The target is the PTS glucose transporter subunit IIA from Lactococcus.

Target sequence: MSFLKKEKSVDDKIYSPFSGKLVNISEVSDPVFSKKMMGDGFAIEPESSEILSPITGKVLFVEGHAIGFARNDGLEILLHMGLDTVSLNGEPFSFNIKAGQKVKGGDPIGTVDWNNVDEAGLDKTTIITFTSSLKQKEELLIDYKEVKGGEEIGTAVVL

Starting binder sequence: MLTERQRELVERLMEIIEEKEETGVIDPDRTQAVLNAMVEAFAGDEENEILGILAKKFARTGDYPYLVNFQILYEELEEEAQ

A model of the two together, with the target as the first chain:
Amino acid sequence: MSFLKKEKSVDDKIYSPFSGKLVNISEVSDPVFSKKMMGDGFAIEPESSEILSPITGKVLFVEGHAIGFARNDGLEILLHMGLDTVSLNGEPFSFNIKAGQKVKGGDPIGTVDWNNVDEAGLDKTTIITFTSSLKQKEELLIDYKEVKGGEEIGTAVVL
Amino acid sequence: MLTERQRELVERLMEIIEEKEETGVIDPDRTQAVLNAMVEAFAGDEENEILGILAKKFARTGDYPYLVNFQILYEELEEEAQ
Repeated sequence: MSFLKKEKSVDDKIYSPFSGKLVNISEVSDPVFSKKMMGDGFAIEPESSEILSPITGKVLFVEGHAIGFARNDGLEILLHMGLDTVSLNGEPFSFNIKAGQKVKGGDPIGTVDWNNVDEAGLDKTTIITFTSSLKQKEELLIDYKEVKGGEEIGTAVVL
Repeated sequence: MLTERQRELVERLMEIIEEKEETGVIDPDRTQAVLNAMVEAFAGDEENEILGILAKKFARTGDYPYLVNFQILYEELEEEAQ
């Protein structure tokens, strides 16, 4: 009878990874992101250092300046902190999570030294994308405003 | 649709990634040579424009998310070609 086993429910809410100003992804200066070559998404101009999980799910990877996540419905999410910050070899970023770990939206997952990014002359604009797929589509609704880290800011619903 | 050269080069890159995952070791010169060849093979390919741009971004910067997204799109295109 548990055969018709239901999938775990999915929390489709999106949480802000920082305090700051949410901006439309089309306003990001890097066209790979602003033209959605990495998927639909949004950006934030960060005003805080604590990193909060943007979704409820599982961590796929942690790579210096970037964290990948998966939700229970298979939607994959990228948190990319700053532009060109790969060049800093992870130095500004400190994480308390690892690949395979479960997270809830709004959980503290690390910190960023934004002064380090500024001193390197790099853009702090942080991007959240829902990784491109030819087969899976999502409807993204984001409330563009000034937000606090961990605040519910919208939804991403798999269609 | 990928050309035979494009497909061959992508497969070489996937082998290098698999070797790294299995052994923890990567040959940086071999890897960069494959990436440079991929940038050339995708140059001017309007049909596979996003794949070409992601390959170029990864080759120039080493920014891992570009490779992740490239792999997802490549695998989906190969499934459709079945």

All structures and binding outcomes here are computed predictions, and none has been checked by experiment.

The first candidate carries D63Y, Y64T and V68M. The binder's loop residue D63 hydrogen-bonds to target H65 and H80, while Y64 and V68, in helix 4, rest against target F61. If these mutations are made, the binder is predicted to bind far worse, so the starting design remains the incumbent. No reliable bound arrangement emerges. Exchanging a small hydrogen-bond acceptor for a bulky ring beside the histidines is a plausible cause, though the mutations cannot be separated.

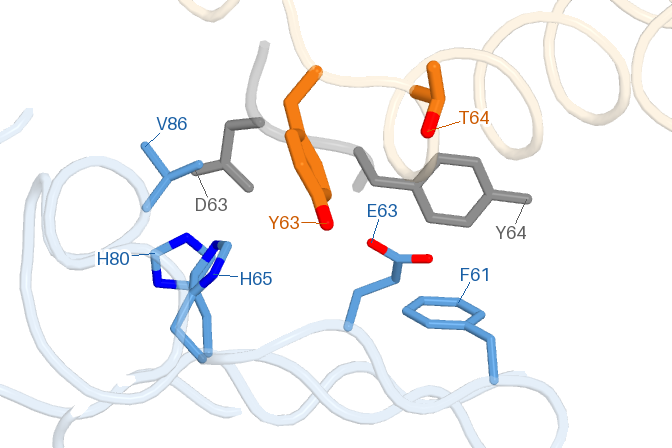
D63Y and Y64T, overlaid on the earlier pose near target F61, H65 and H80, with old side chains gray, new ones orange and target residues blue. Only one of the repeated predictions is pictured each time, with dashes for its possible hydrogen bonds; the text counts only contacts that most of the models share.

Consider N69R and I72M, both in helix 4. N69 hydrogen-bonds to the backbone of target M37, and I72 only grazes target T131 and its surroundings. Predicted affinity is raised, and this candidate becomes the incumbent. R69 keeps the M37 bond and also reaches the backbone of target S132, while M72 settles against T131. Arginine's length and multiple donors probably let it bridge the two target loops, although the methionine may contribute.

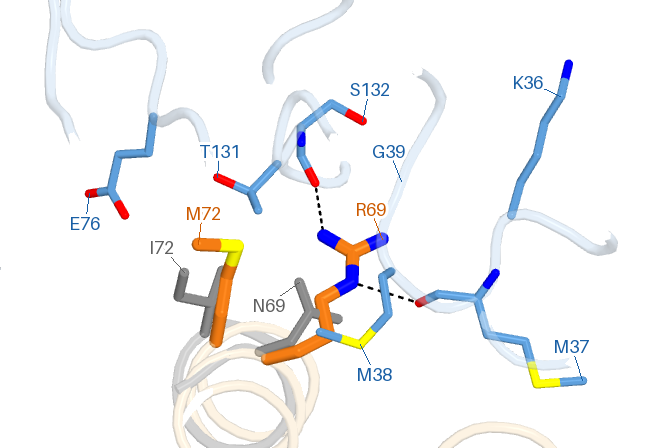
N69R and I72M among target M37, M38, T131 and S132.

In helix 3, I50V and I53M alter two isoleucines that lie against target M37. The pair is computed to be roughly binding-neutral and is not kept. Both new residues still meet M37, and M53 also touches target V32. A flexible methionine can presumably accommodate neighbours of several shapes.

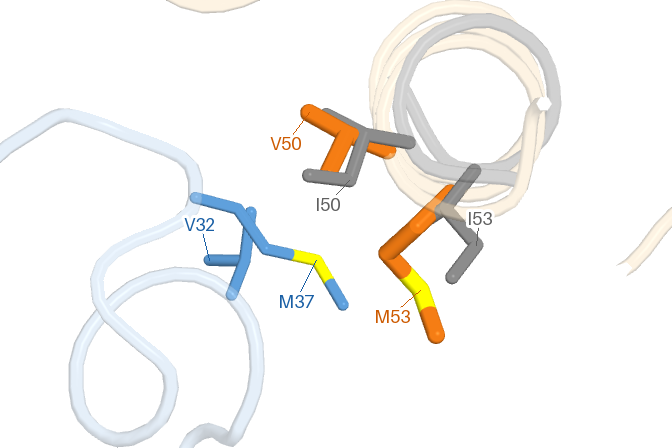
I53M and I50V beside target V32 and M37.

The next candidate combines L54F, K57M and M72F. In helix 3, L54 skims target V32 and M38, and K57 forms a salt bridge with target D30; M72 contacts target T131. This binder should, by prediction, bind far less avidly than the incumbent, which stays. No dependable complex is obtained, so crowding by the new rings is only a possible explanation.

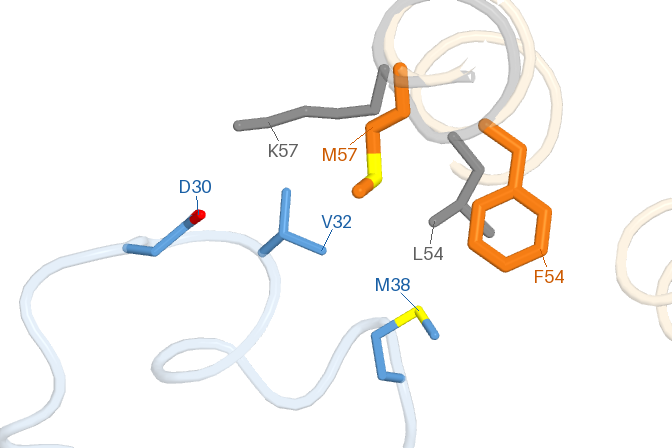
K57M and L54F, superimposed on the earlier pose near target D30, V32 and M38.

I53E, P65V and M72L follow. I53 touches target M37, M72 touches target T131, and P65, early in helix 4, sits against target F61, A66 and L78. After these mutations, the modelled affinity is higher, and all are carried forward. V65 contacts target M38 and L78, E53 stays on M37, and L72 meets target S133. Binder K57 gains a salt bridge to target D84 and binder Y66 reaches target F33, while binder Y64 leaves the interface. Valine may seat the helix better on this nonpolar patch, but its share is not isolated.

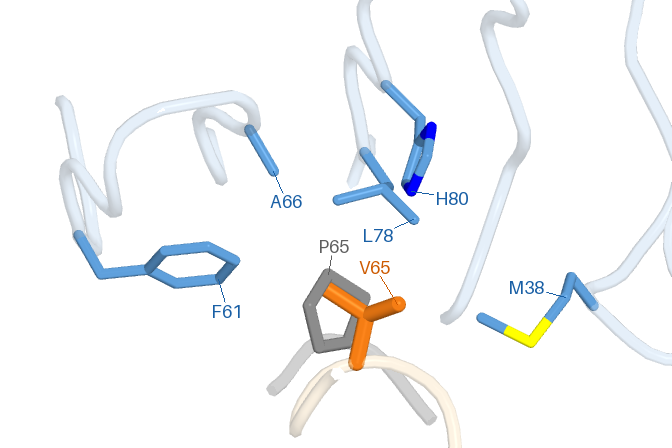
P65V amid target M38, F61, A66 and L78.

Another candidate makes Q32R, R69P and L72V. Q32, in helix 2, has no lasting target partner; R69 bonds to the backbone of target M37, T131 and S132; and L72 touches target S133. With these changes, the binder is expected to bind far worse, and the incumbent stands. P69 touches target M38 and L134, and V72 meets target K135. Proline cannot donate arginine's hydrogen bonds and tends to distort the middle of a helix, which probably explains the loss.

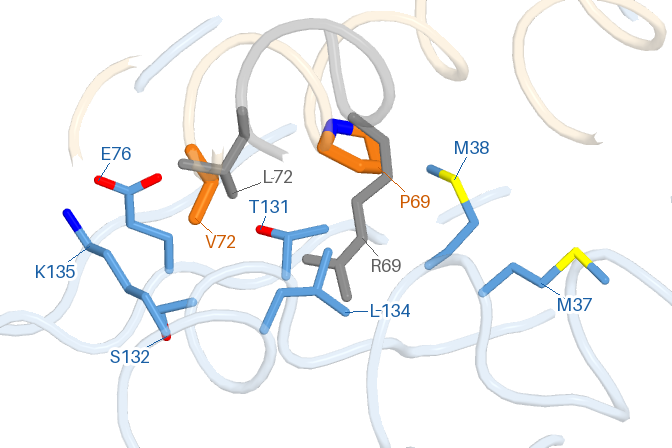
R69P and L72V near target M37, M38, L134 and K135.

Take I17V and I50T. I17, in helix 1, makes no persistent contact with the target, whereas I50 leans on target M37. Computed affinity is neither clearly raised nor lowered, and neither mutation is retained. T50 still meets M37, probably because threonine preserves a branched shape and a methyl group. Contacts with target S133 lapse at no evident cost.

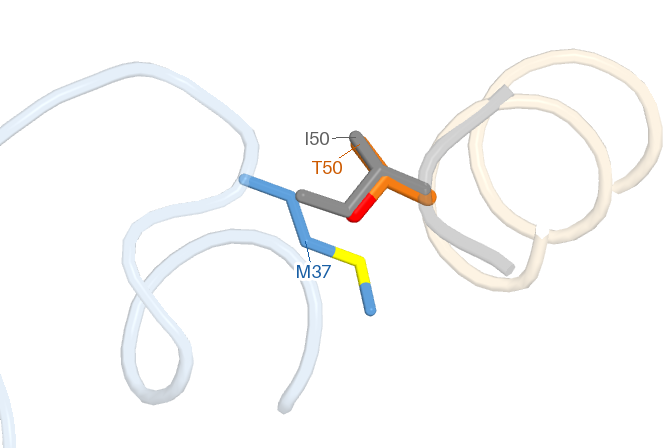
I50T next to target M37.

L54W, K57H and Y66M all change residues around target V32. L54 brushes it, K57 touches it while pairing with target D30 and D84, and Y66 covers it along with target F33 and M38. The combination is a large predicted loss for binding and is dropped. W54 meets target M37, H57 lacks the salt bridges, and M66 trades V32 for target H80. Meanwhile binder V65 loses its packing and binder R69 its bond to M37. Extra bulk at 54, or removal of the ring at 66, may unseat helix 4.

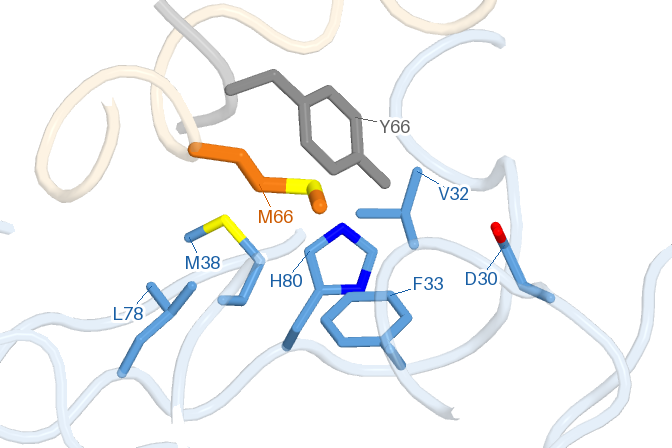
Y66M among target V32, F33, M38 and H80.

I50T returns with Y64K and V68A. Of the old residues, only I50 now holds a stable contact, with target M37. The modelled binder should bind about as avidly as the incumbent, which is retained. T50 keeps that contact, K64 merely brushes target E63, and A68 has no regular partner. Positions 64 and 68 appear peripheral in this arrangement.

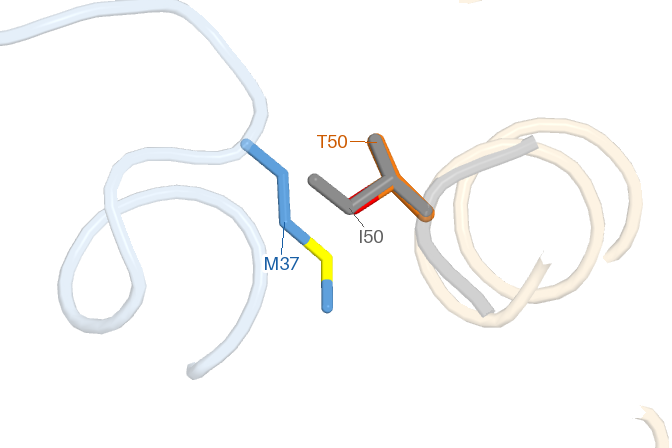
I50T against target M37.

A related candidate has just I50T, beside target M37, and Y64K, where the tyrosine is unengaged. After these mutations, the expected affinity is about the same, and the incumbent is unchanged. T50 again meets M37, and K64 finds no stable partner. Binder R69 replaces binder L73 against target L134, suggesting that this edge can rearrange cheaply.

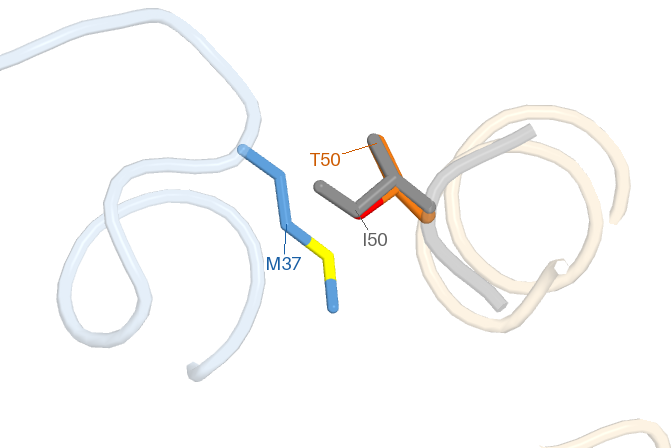
I50T and its neighbour, target M37.

I50T is next joined by A55I and Y66F. I50 contacts target M37, A55 in helix 3 has no consistent target contact, and Y66 lies on target V32, F33 and M38. If all three are made, the binder is predicted to bind better, giving a new incumbent. T50 and F66 keep their predecessors' partners and I55 gains none, so the contacts do not explain the gain. Since candidates with I50T have been neutral, the other mutations are likelier sources: phenylalanine may avoid burying a hydroxyl in a nonpolar patch, and isoleucine may firm up the binder's own fold.

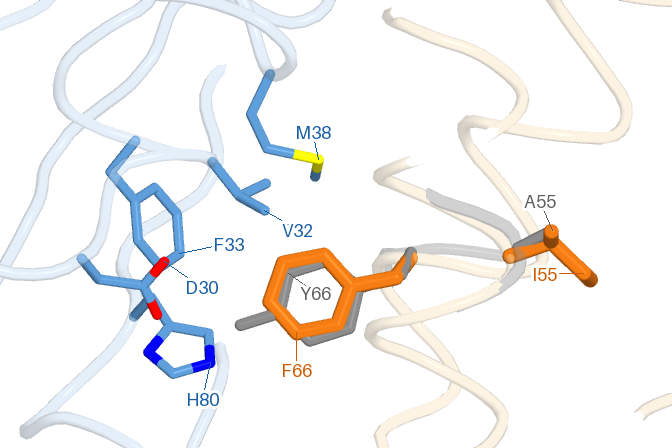
Y66F and A55I, shown with target V32, F33 and M38.

Consider K57F, T61D and R69L. K57 pairs with target D30 and D84, T61 in helix 3 lightly touches target D84 and V86, and R69 bonds to the backbone of target M37 and T131. Relative to the incumbent, predicted affinity is sharply lowered, and the candidate is discarded. Its placement on the target is uncertain. Leucine cannot supply arginine's hydrogen bonds, and the new aspartate may be repelled by D84.

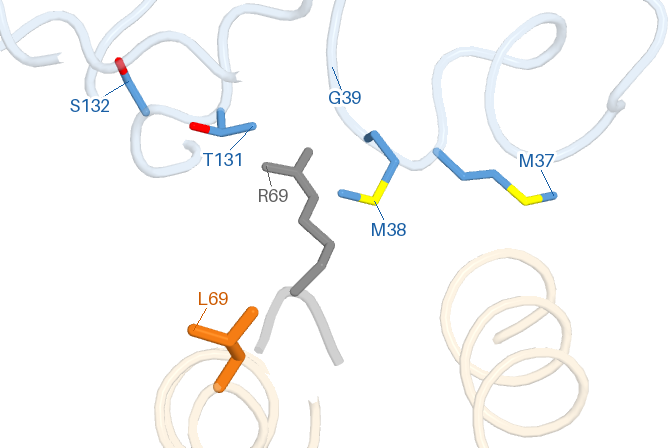
R69L, overlaid on the earlier pose near target M37, M38 and T131.

E53D shortens a side chain lying on target M37, and D63Q alters the partner of target H65 and H80. Together they are a large computed loss for binding, and neither is kept. No trustworthy pose is available to inspect. Glutamine is longer than aspartate and uncharged, so it may suit the histidines poorly; aspartate at 53 may also weaken helix 3.

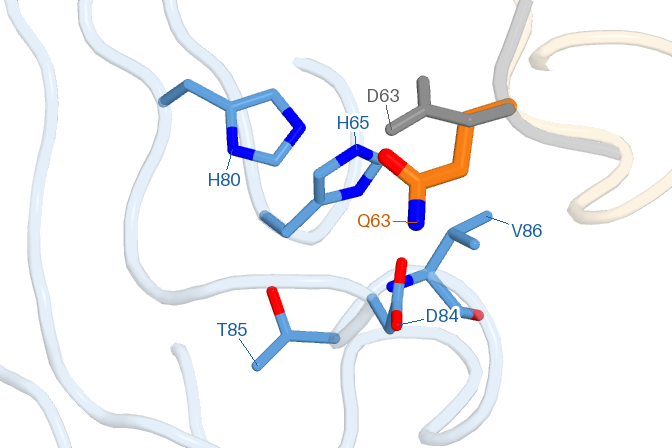
D63Q, placed on the earlier pose beside target H65, H80 and V86.

L54I and K57E come next. L54 is at the fringe of target V32, M37 and M38, and K57 forms salt bridges with target D30 and D84. This binder is expected to bind about as avidly as the incumbent, which holds its place. I54 rests on M37, and E57 keeps touching V32 despite lying close to the like-charged aspartates. Binder R60 now pairs with D30 and may compensate. The lysine's salt bridges therefore seem replaceable, and their removal alone is unlikely to explain the earlier losses.

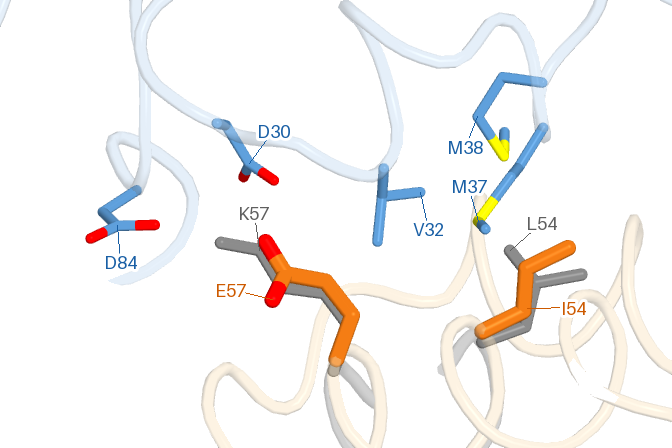
K57E and L54I near target D30, V32, M37 and D84.

L54I is also tried with E49I and F66W. E49, in helix 3, pairs with target K35 and touches target M37, L54 makes only glancing contacts, and F66 covers target V32, F33 and M38. After these mutations, the modelled affinity is much lower, and the incumbent remains. I49 forfeits the salt bridge. W66 keeps the same partners, but binder V65 parts from M38 and binder K57 from target D84. The larger ring may push its neighbours away, and the missing charge pair could add to the cost.

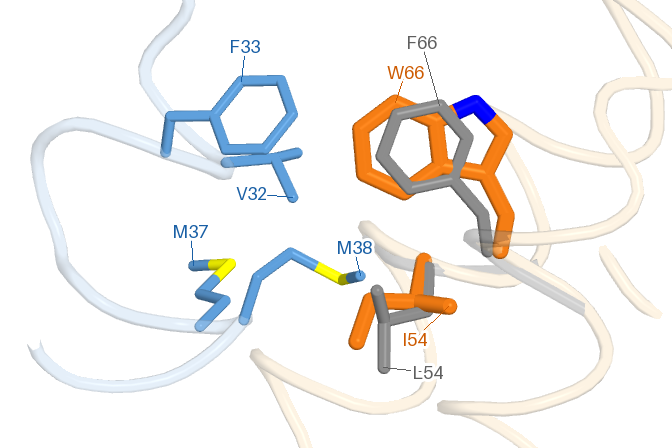
F66W and L54I against target V32, F33, M37 and M38.

E49Q, D63E and R69Y change, respectively, the partners of target K35, of target H65 and H80, and of the target backbone at M37 and T131. If they are made, the binder is predicted to bind worse, so they are set aside. Binder E63 still bonds to the histidines, but Q49 loses the salt bridge, and Y69 lies across target M37, M38, T131 and L134 without the backbone bonds. Broader packing seems not to make up for those polar contacts.

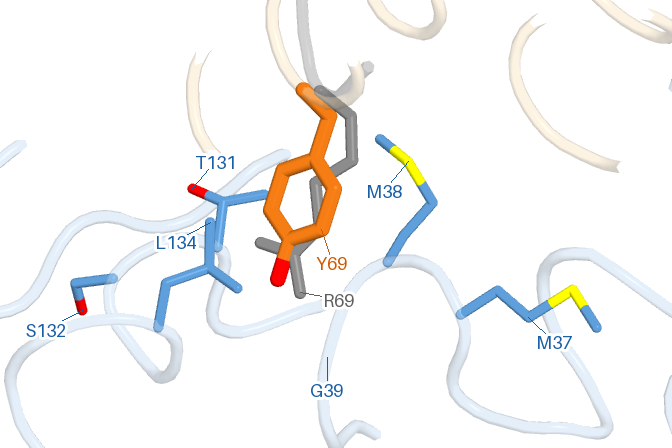
R69Y among target M37, M38, T131 and L134.

Now take T50N, D63M and R69S. T50 rests on target M37, D63 engages the target histidines, and R69 bridges the target loops. Computed affinity is greatly lowered, and the incumbent stays. The binder adopts a different pose, with its M63 against target F61 and E63, and with N50 and S69 disengaged. Removing both polar anchors probably leaves too little to fix the original orientation.

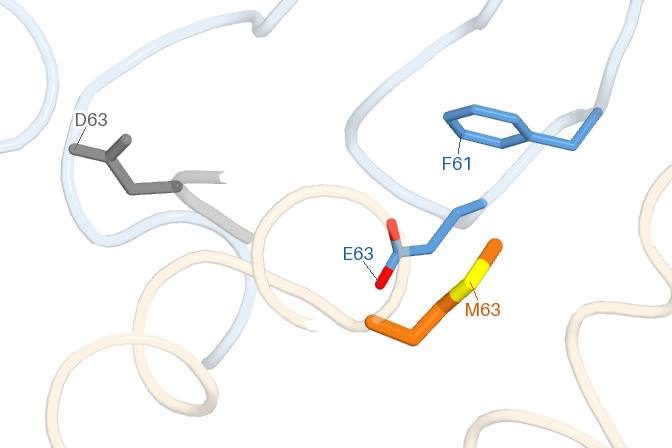
D63M near target F61 and E63, with the old binder overlaid on the new pose.

D63E and R69A revisit the residues that bond to the target's histidines and loop backbone. The pair is a predicted loss for binding and is not adopted. Binder E63 preserves the bonds to target H65 and H80, whereas A69 only touches target M38. The missing backbone bonds are the likelier cause, although a cost from the longer acid cannot be excluded.

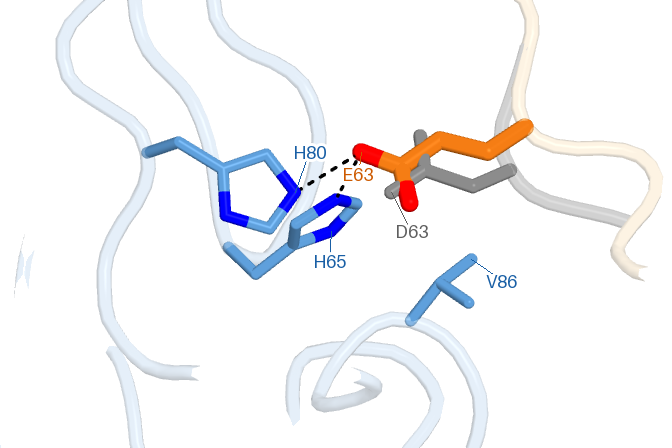
D63E beside target H65, H80 and V86.

The best design overall is the incumbent carrying I50T, I53E, A55I, P65V, Y66F, N69R and I72L relative to the start. Its interface is modelled with confidence, and it is predicted to bind far better than the starting binder.

Final binder sequence: MLTERQRELVERLMEIIEEKEETGVIDPDRTQAVLNAMVEAFAGDEENETLGELIKKFARTGDYVFLVRFQLLYEELEEEAQ

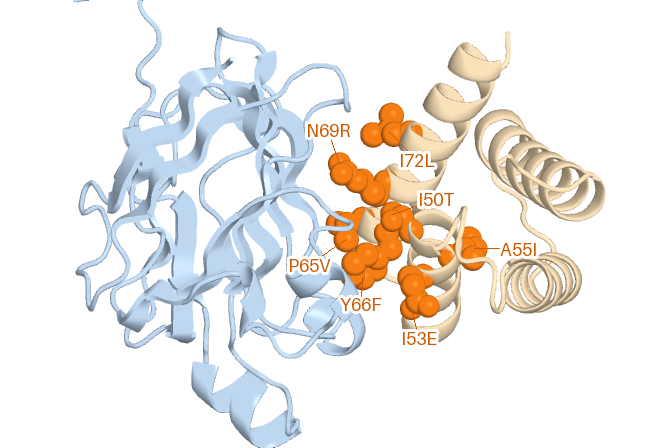
The whole final complex, with the target pale blue, the binder pale orange and side chains that differ from the start as orange spheres.

The predictions favor two polar anchors flanking a nonpolar centre. One is aspartate at binder position 63, facing target H65 and H80; of the replacements tried, only glutamate is seen to keep those bonds. The other is arginine at 69, reaching the target backbone at M37 and T131. Every candidate that gives up either residue fares worse, though always with other mutations present. In the centre, the favored binder residues are valine at 65, against target M38 and L78, and phenylalanine at 66, against target V32, F33 and M38.

The rim appears more forgiving. Binder positions 50 and 53 accept several side chains that can lie along target M37, and 64 and 68 tolerate change once they are off the interface. Glutamate at 49 may be worth keeping for target K35, while lysine at 57 complements target D30 and D84 without appearing essential. The predictions argue against proline at 69, uncharged residues at 63 and, more tentatively, large rings at 54 and methionine or tryptophan at 66.